Interviewer: Which surface of the target, an archaeal adenosylmethionine decarboxylase, does this 87-residue minibinder cover?

The target sequence is: MKSMRPMSSASDGKGLIPRGFHVHLDCVGYMPPATDDHSWILELMREAVRNSHAREVHAHVVPFDGSVSPPGFAAVVLIDESHVTAHCYSDRGLLAIDAFTCGMTEPEAIIDHLLQSITKEIPTLQVVNRNRTARFLHDNGIESP

The starting binder is: GSRRRFSLSDFDPDMLRFLRRAAAEGEDFLEDLEENGSGFDFRDLPNDPDNSLLFAAVEILRSEYGLTDEDAFAVLLAVRRERRRRS

Predicted starting complex, target first:
Amino acid sequence: MKSMRPMSSASDGKGLIPRGFHVHLDCVGYMPPATDDHSWILELMREAVRNSHAREVHAHVVPFDGSVSPPGFAAVVLIDESHVTAHCYSDRGLLAIDAFTCGMTEPEAIIDHLLQSITKEIPTLQVVNRNRTARFLHDNGIESP
Amino acid sequence: GSRRRFSLSDFDPDMLRFLRRAAAEGEDFLEDLEENGSGFDFRDLPNDPDNSLLFAAVEILRSEYGLTDEDAFAVLLAVRRERRRRS
């Protein structure tokens, strides 16, 4: 199995450069279930991270009232070397979600949990694009111990 | 220049840590922006997963700090330049 396998904790191979994986979804049919949907989405993101082996470092969400950006929100959960984000333009029914992980947690563990939680409340949500990409973001400065 | 009214130390430490992470993840975008000018709206690239964290940082700077697109990018470029000066 080549570099497309999830990164394992067994890194006793000398000179190996760790790899990460990125999953992103583009969704349509988003309909806010409540006026504070931005806080609800952030809580679901934080729960998805807690339900994984990833460790939350920082969490933040900002709602858009339409004066600067179209109505919606941007949400971020930073995890150790990676992130989970959600970006929404609710008047357009658009929701974009992504997770990038480099550790033991596969991004699907976060993304699929989050998507399931959202679609349970918003049955009109449809994924129109889903991609998984192996990322080579680590340079030679991150070598064996 | 004289246009700059902020010091990076004026940001809350957690926010500054976030901005540094976002600038690092968006390094290629910021390098291209500095070389080719700031004449485009980052929202024209909404589905670029390599820059998702950078775009979230710009939206937060705009919405919470009241910055324009130009000033939000100026903050992120300042963070990038700080890192390069230390190297």

Designer: It lies across a set of strands and their adjoining loops, where hydrophobic target residues such as V76 and L78 sit among several histidines. Its first and third helices and a loop make the contacts. Every structure and effect on binding here is a model's prediction, not a measurement.

Interviewer: What does I60V, in the binder's third helix, do?

Designer: It brings a large predicted loss. I60 rests against the target's H60 and V62, whereas the valine design has no reliable placement. Valine is one carbon smaller, so that extra reach may matter. Isoleucine stays.

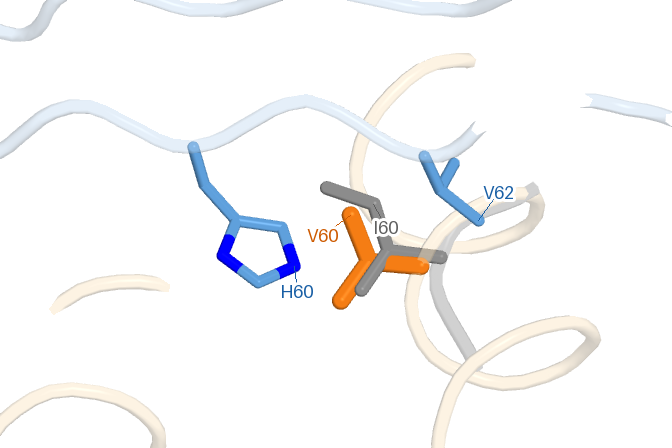
I60V is overlaid on the earlier pose near target H60 and V62, with the old side chain gray, the new one orange and target residues blue. Dashes in these pictures mark polar contacts in a single prediction; the description keeps to bonds found in a majority of the models.

Interviewer: And P46E, in the second helix?

Designer: Predicted binding is stronger. Proline makes no lasting contact, but glutamate lies against the target's Y89 and hydrogen-bonds to it, plausibly adding an anchor. Binder F55 also gains contact with target H87. This becomes the best design so far.

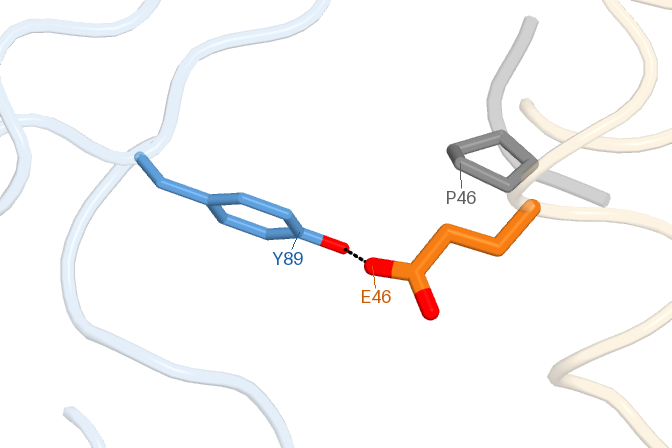
P46E is shown beside target Y89.

Interviewer: What about E46R at that same position?

Designer: It ranks far worse, so E46 stays. Arginine also touches and hydrogen-bonds to target Y89. Elsewhere, binder S52 gains packing against target D98, and binder R62 loses its hydrogen bond to the backbone of target V68. The charge reversal may matter, but these contacts hardly explain so large a drop.

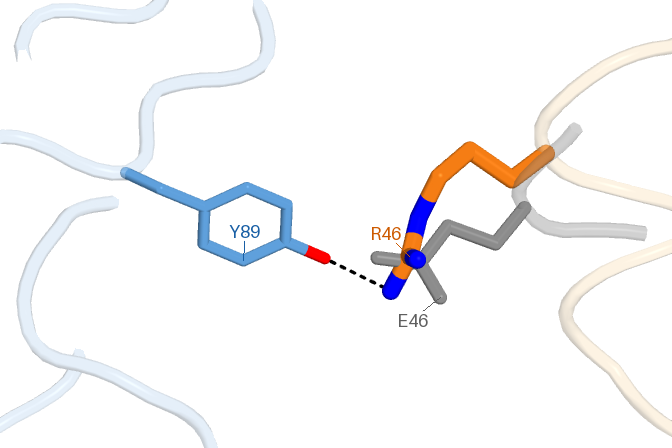
E46R is shown beside target Y89.

Interviewer: How does R21N, in the first helix, fare?

Designer: The calculation strongly disfavors it. Arginine stretches along the target's L78 and E81 and hydrogen-bonds to the backbone of I79 and S82. With asparagine, perhaps too short to span that distance, no dependable complex emerges. R21 is kept.

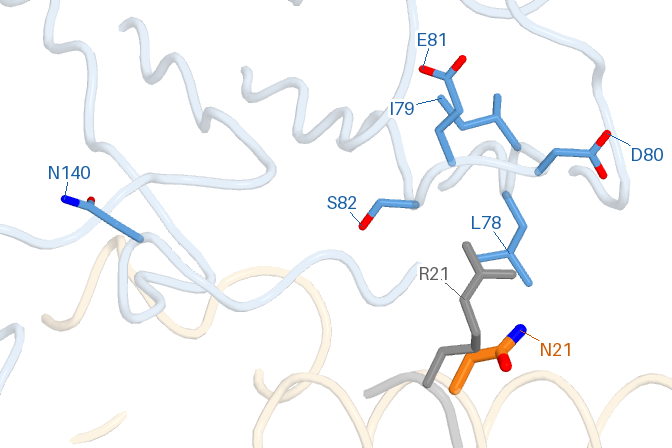
R21N appears with target L78, I79, D80, E81 and S82.

Interviewer: What happens with R21L, D50P and F55M together?

Designer: Predicted binding is much weaker, and none is carried forward. Besides R21, they replace the loop residue D50, whose backbone hydrogen-bonds to target R135, and F55 in the third helix, which leans on target H87. The binder's position becomes uncertain, and no single substitution can be blamed.

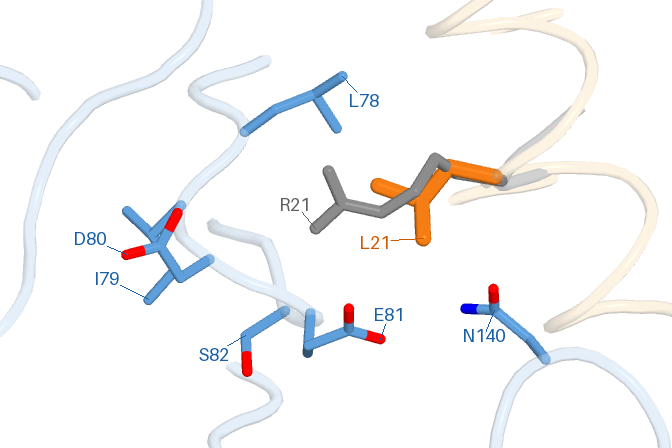
R21L is overlaid on the earlier pose beside target residues L78 through S82.

Interviewer: And F42Y, R62V and R83Q, in the second, third and fourth helices?

Designer: That is a large predicted loss, so all three are dropped. F42 only grazes target Y89 and R83 has no steady partner, while R62 contacts target V68 and bonds to its backbone. R62V is therefore a natural suspect, but it is not isolated, and the new complex is too uncertain to interpret.

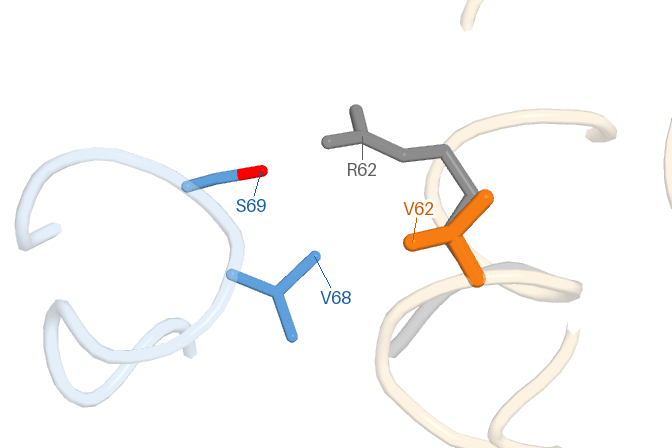
R62V is overlaid on the earlier pose near target V68 and S69.

Interviewer: What does E59Q do in the third helix?

Designer: It is predicted to improve binding and is carried forward. Both side chains lie against target F64 and hydrogen-bond to S69, so the contacts don't explain the gain. Removing a negative charge while preserving shape may suit the aromatic neighbor.

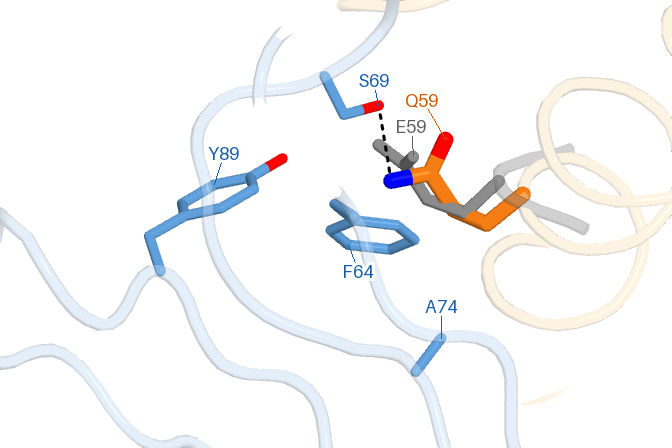
E59Q is shown among target F64, S69, A74 and Y89.

Interviewer: And A56E, about a turn away?

Designer: It ranks far worse, and alanine stays. A56 just brushes the target's A74 and H87, while the glutamate design cannot be placed with confidence. There is probably too little room for a larger, charged group.

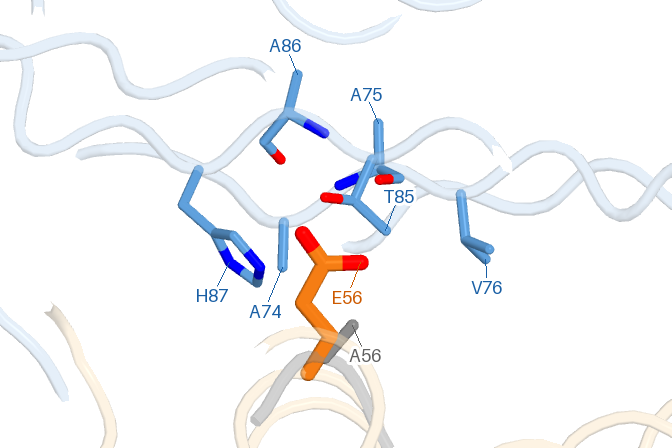
A56E is overlaid on the earlier pose near target A74, V76, T85 and H87.

Interviewer: What about E25A, in the first helix?

Designer: The calculation favors it, making this the best design so far. E25 forms a salt bridge with target R135, and alanine has no steady contact, so the reason is not evident. A salt bridge does not always repay the cost of stripping water from its charges.

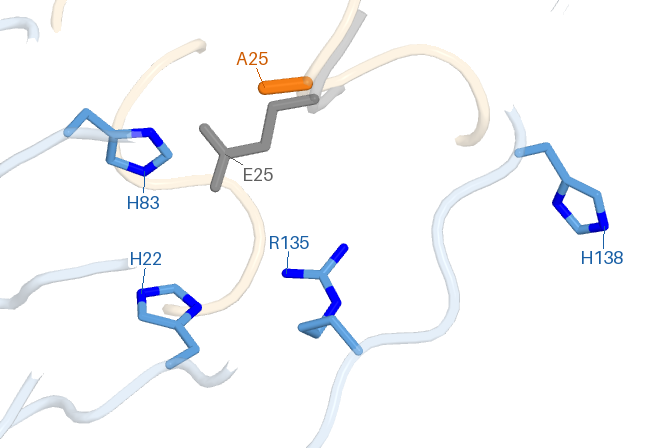
E25A appears with target H22, H83, R135 and H138.

Interviewer: How does E64K, in the third helix, compare?

Designer: It is predicted to impair binding, so E64 remains. Glutamate hydrogen-bonds to target H60, whereas lysine only rests against it, suggesting that an acceptor suits this histidine. Binder S63 gains contact with target V62, but binder M15 and R62 lose theirs with target H60 and V68, respectively.

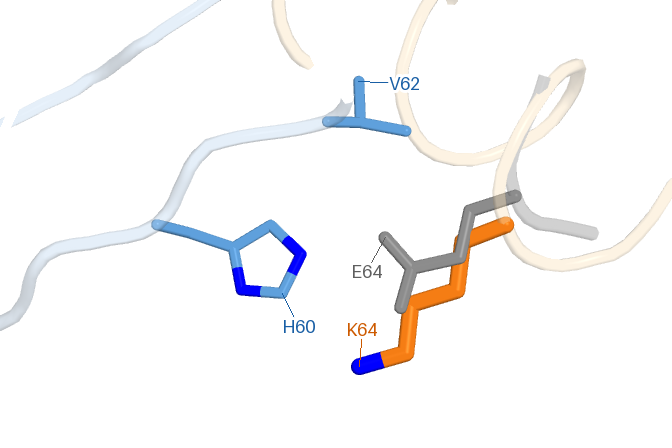
E64K is shown beside target H60 and V62.

Interviewer: What comes of combining P49N, L53Q and I60M?

Designer: Predicted binding is much weaker, and the set is discarded. P49 in the loop normally meets target H24. In the third helix, L53 covers target V76, L78 and H83, and I60 covers target H60 and V62. No trustworthy arrangement remains. A polar glutamine on that hydrophobic patch could be costly, though any of the three may contribute.

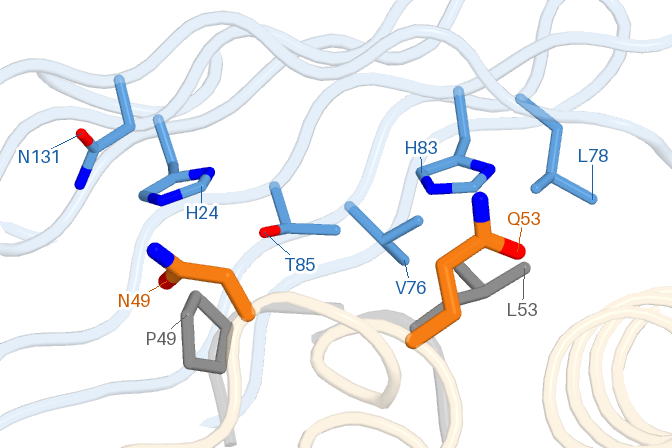
L53Q and P49N are overlaid on the earlier pose near target H24, V76, L78 and H83.

Interviewer: And D14S, in the first helix?

Designer: The ranking is essentially unchanged, and D14 stays. Aspartate sits against target H58 and serine scarcely reaches it, so this contact seems to contribute little.

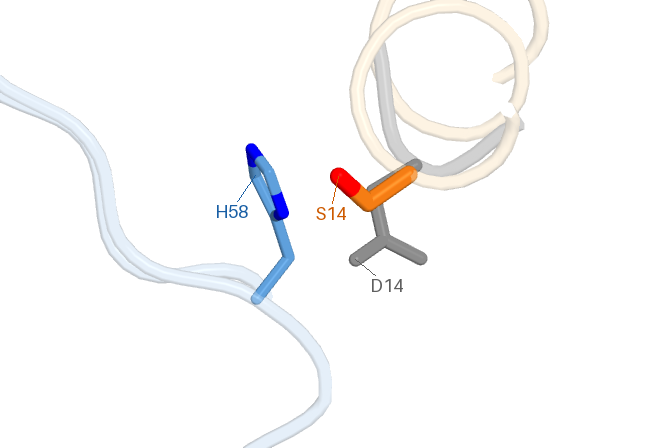
D14S is shown beside target H58.

Interviewer: What about F18L, D50L and S63H together?

Designer: They give a predicted gain, and all are carried forward. In the first helix, L18 keeps phenylalanine's contacts with target V76 and L78. In the loop, D50 by now only skims target H22 and R135, whereas L50 settles against H22 and T133 and makes a backbone hydrogen bond to R135. In the third helix, S63 touches target F64, while H63 also reaches V68 and S69, hydrogen-bonding to the latter.

Elsewhere, binder P49 gains a backbone hydrogen bond to target H22, and binder L53 reaches target T85. Binder S52, Q59 and R62 lose hydrogen bonds to target D98, S69 and V68, respectively. Broader packing may outweigh those losses, but the credit belongs to the set.

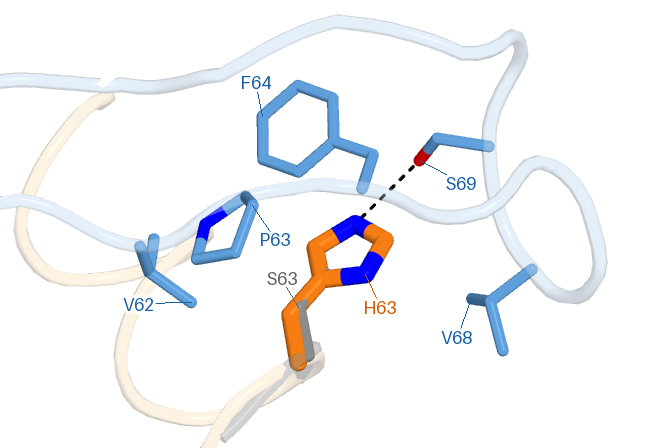
S63H is shown among target V62, P63, F64, V68 and S69.

Interviewer: How do P49A, L50Q and L53A fare?

Designer: That design ranks worse and is set aside. A49 still touches target H24 but loses the backbone bond to H22. Q50 only grazes the leucine's former partners, and A53 retains target H83 while giving up V76, L78 and T85. Reduced hydrophobic packing is a likely cause.

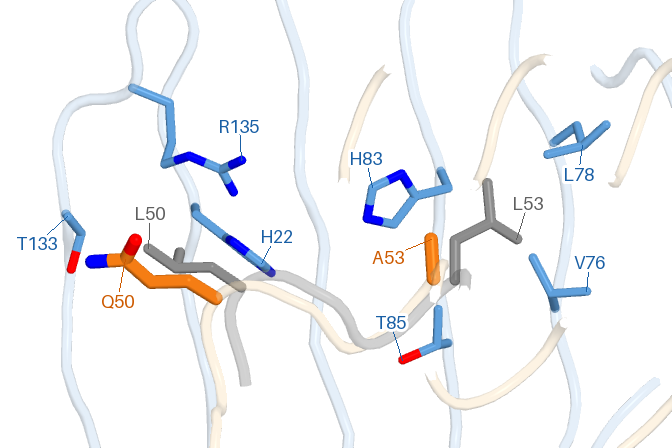
L53A and L50Q appear with target H22, V76, L78, H83, T85, T133 and R135.

Interviewer: And L18P, R21M and E46D?

Designer: They are strongly disfavored by the calculation, and none is kept. P18 touches target H58 and L78 but no longer V76. M21 retains target L78 without arginine's hydrogen bonds, and D46 preserves both interactions with target Y89. Binder D14 and M15 lose their contacts, which would fit proline distorting the first helix, though that is an inference.

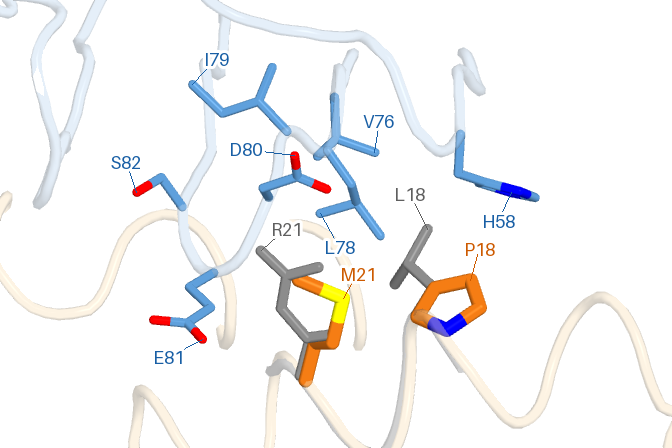
R21M and L18P appear with target H58, V76 and L78 through S82.

Interviewer: What about R17L, R21M and L50S?

Designer: Predicted binding is about the same, so the best design so far stands. In the first helix, R17 rests on target V57, while L17 only brushes V57 and L78. M21 lies along target L78 and E81 without bonding to the backbone, and S50 scarcely meets target H22 and R135. Apparently neither arginine's bonds nor L50's packing is indispensable, although the substitutions could offset one another.

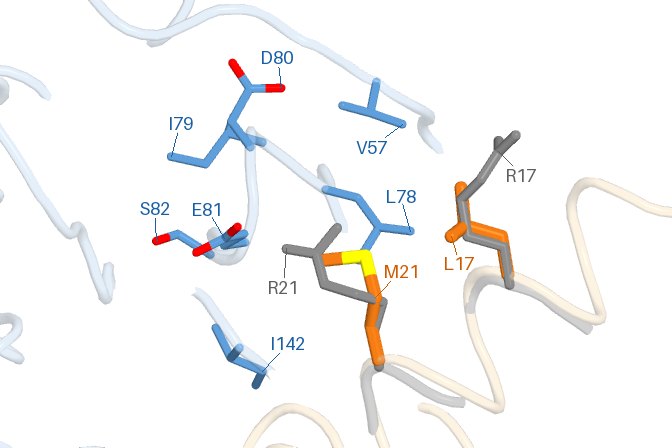
R21M and R17L appear with target V57 and L78 through S82.

Interviewer: Which design is best overall?

Designer: The one carrying F18L, E25A, P46E, D50L, E59Q and S63H. It ranks far better than the start, and its interface is confidently predicted.

Its sequence is: GSRRRFSLSDFDPDMLRLLRRAAAAGEDFLEDLEENGSGFDFRDLENDPLNSLLFAAVQILRHEYGLTDEDAFAVLLAVRRERRRRS

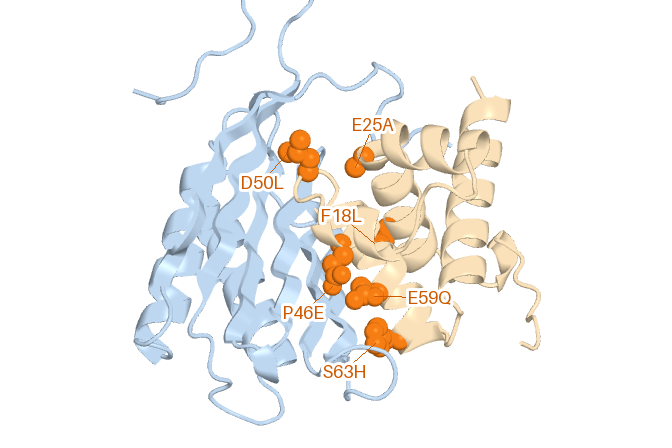
The final complex has the target in pale blue and the binder in pale orange, with side chains that differ from the start as orange spheres.

Interviewer: What does this target want from a binder?

Designer: The predictions favor a hydrophobic center, with binder L18 and L53 over target V76 and L78, binder I60 against target H60 and V62, and a small residue at binder position 56. Position 21 seems to need a long side chain along target L78, either arginine or, in one combination, methionine.

Around that center, they favor binder E46 at target Y89, a neutral Q59 at target F64, and E64 at target H60, along with alanine over glutamate at binder position 25. Binder L50 near target H22 and binder H63 near target S69 are favored as part of a set with L18.

They argue against shortening the binder's I60 to valine or R21 to asparagine, putting glutamate at 56, or reversing the charge at 46 or 64. Less directly, since these come with other substitutions, they also disfavor proline at 18 and a small or polar residue at 53.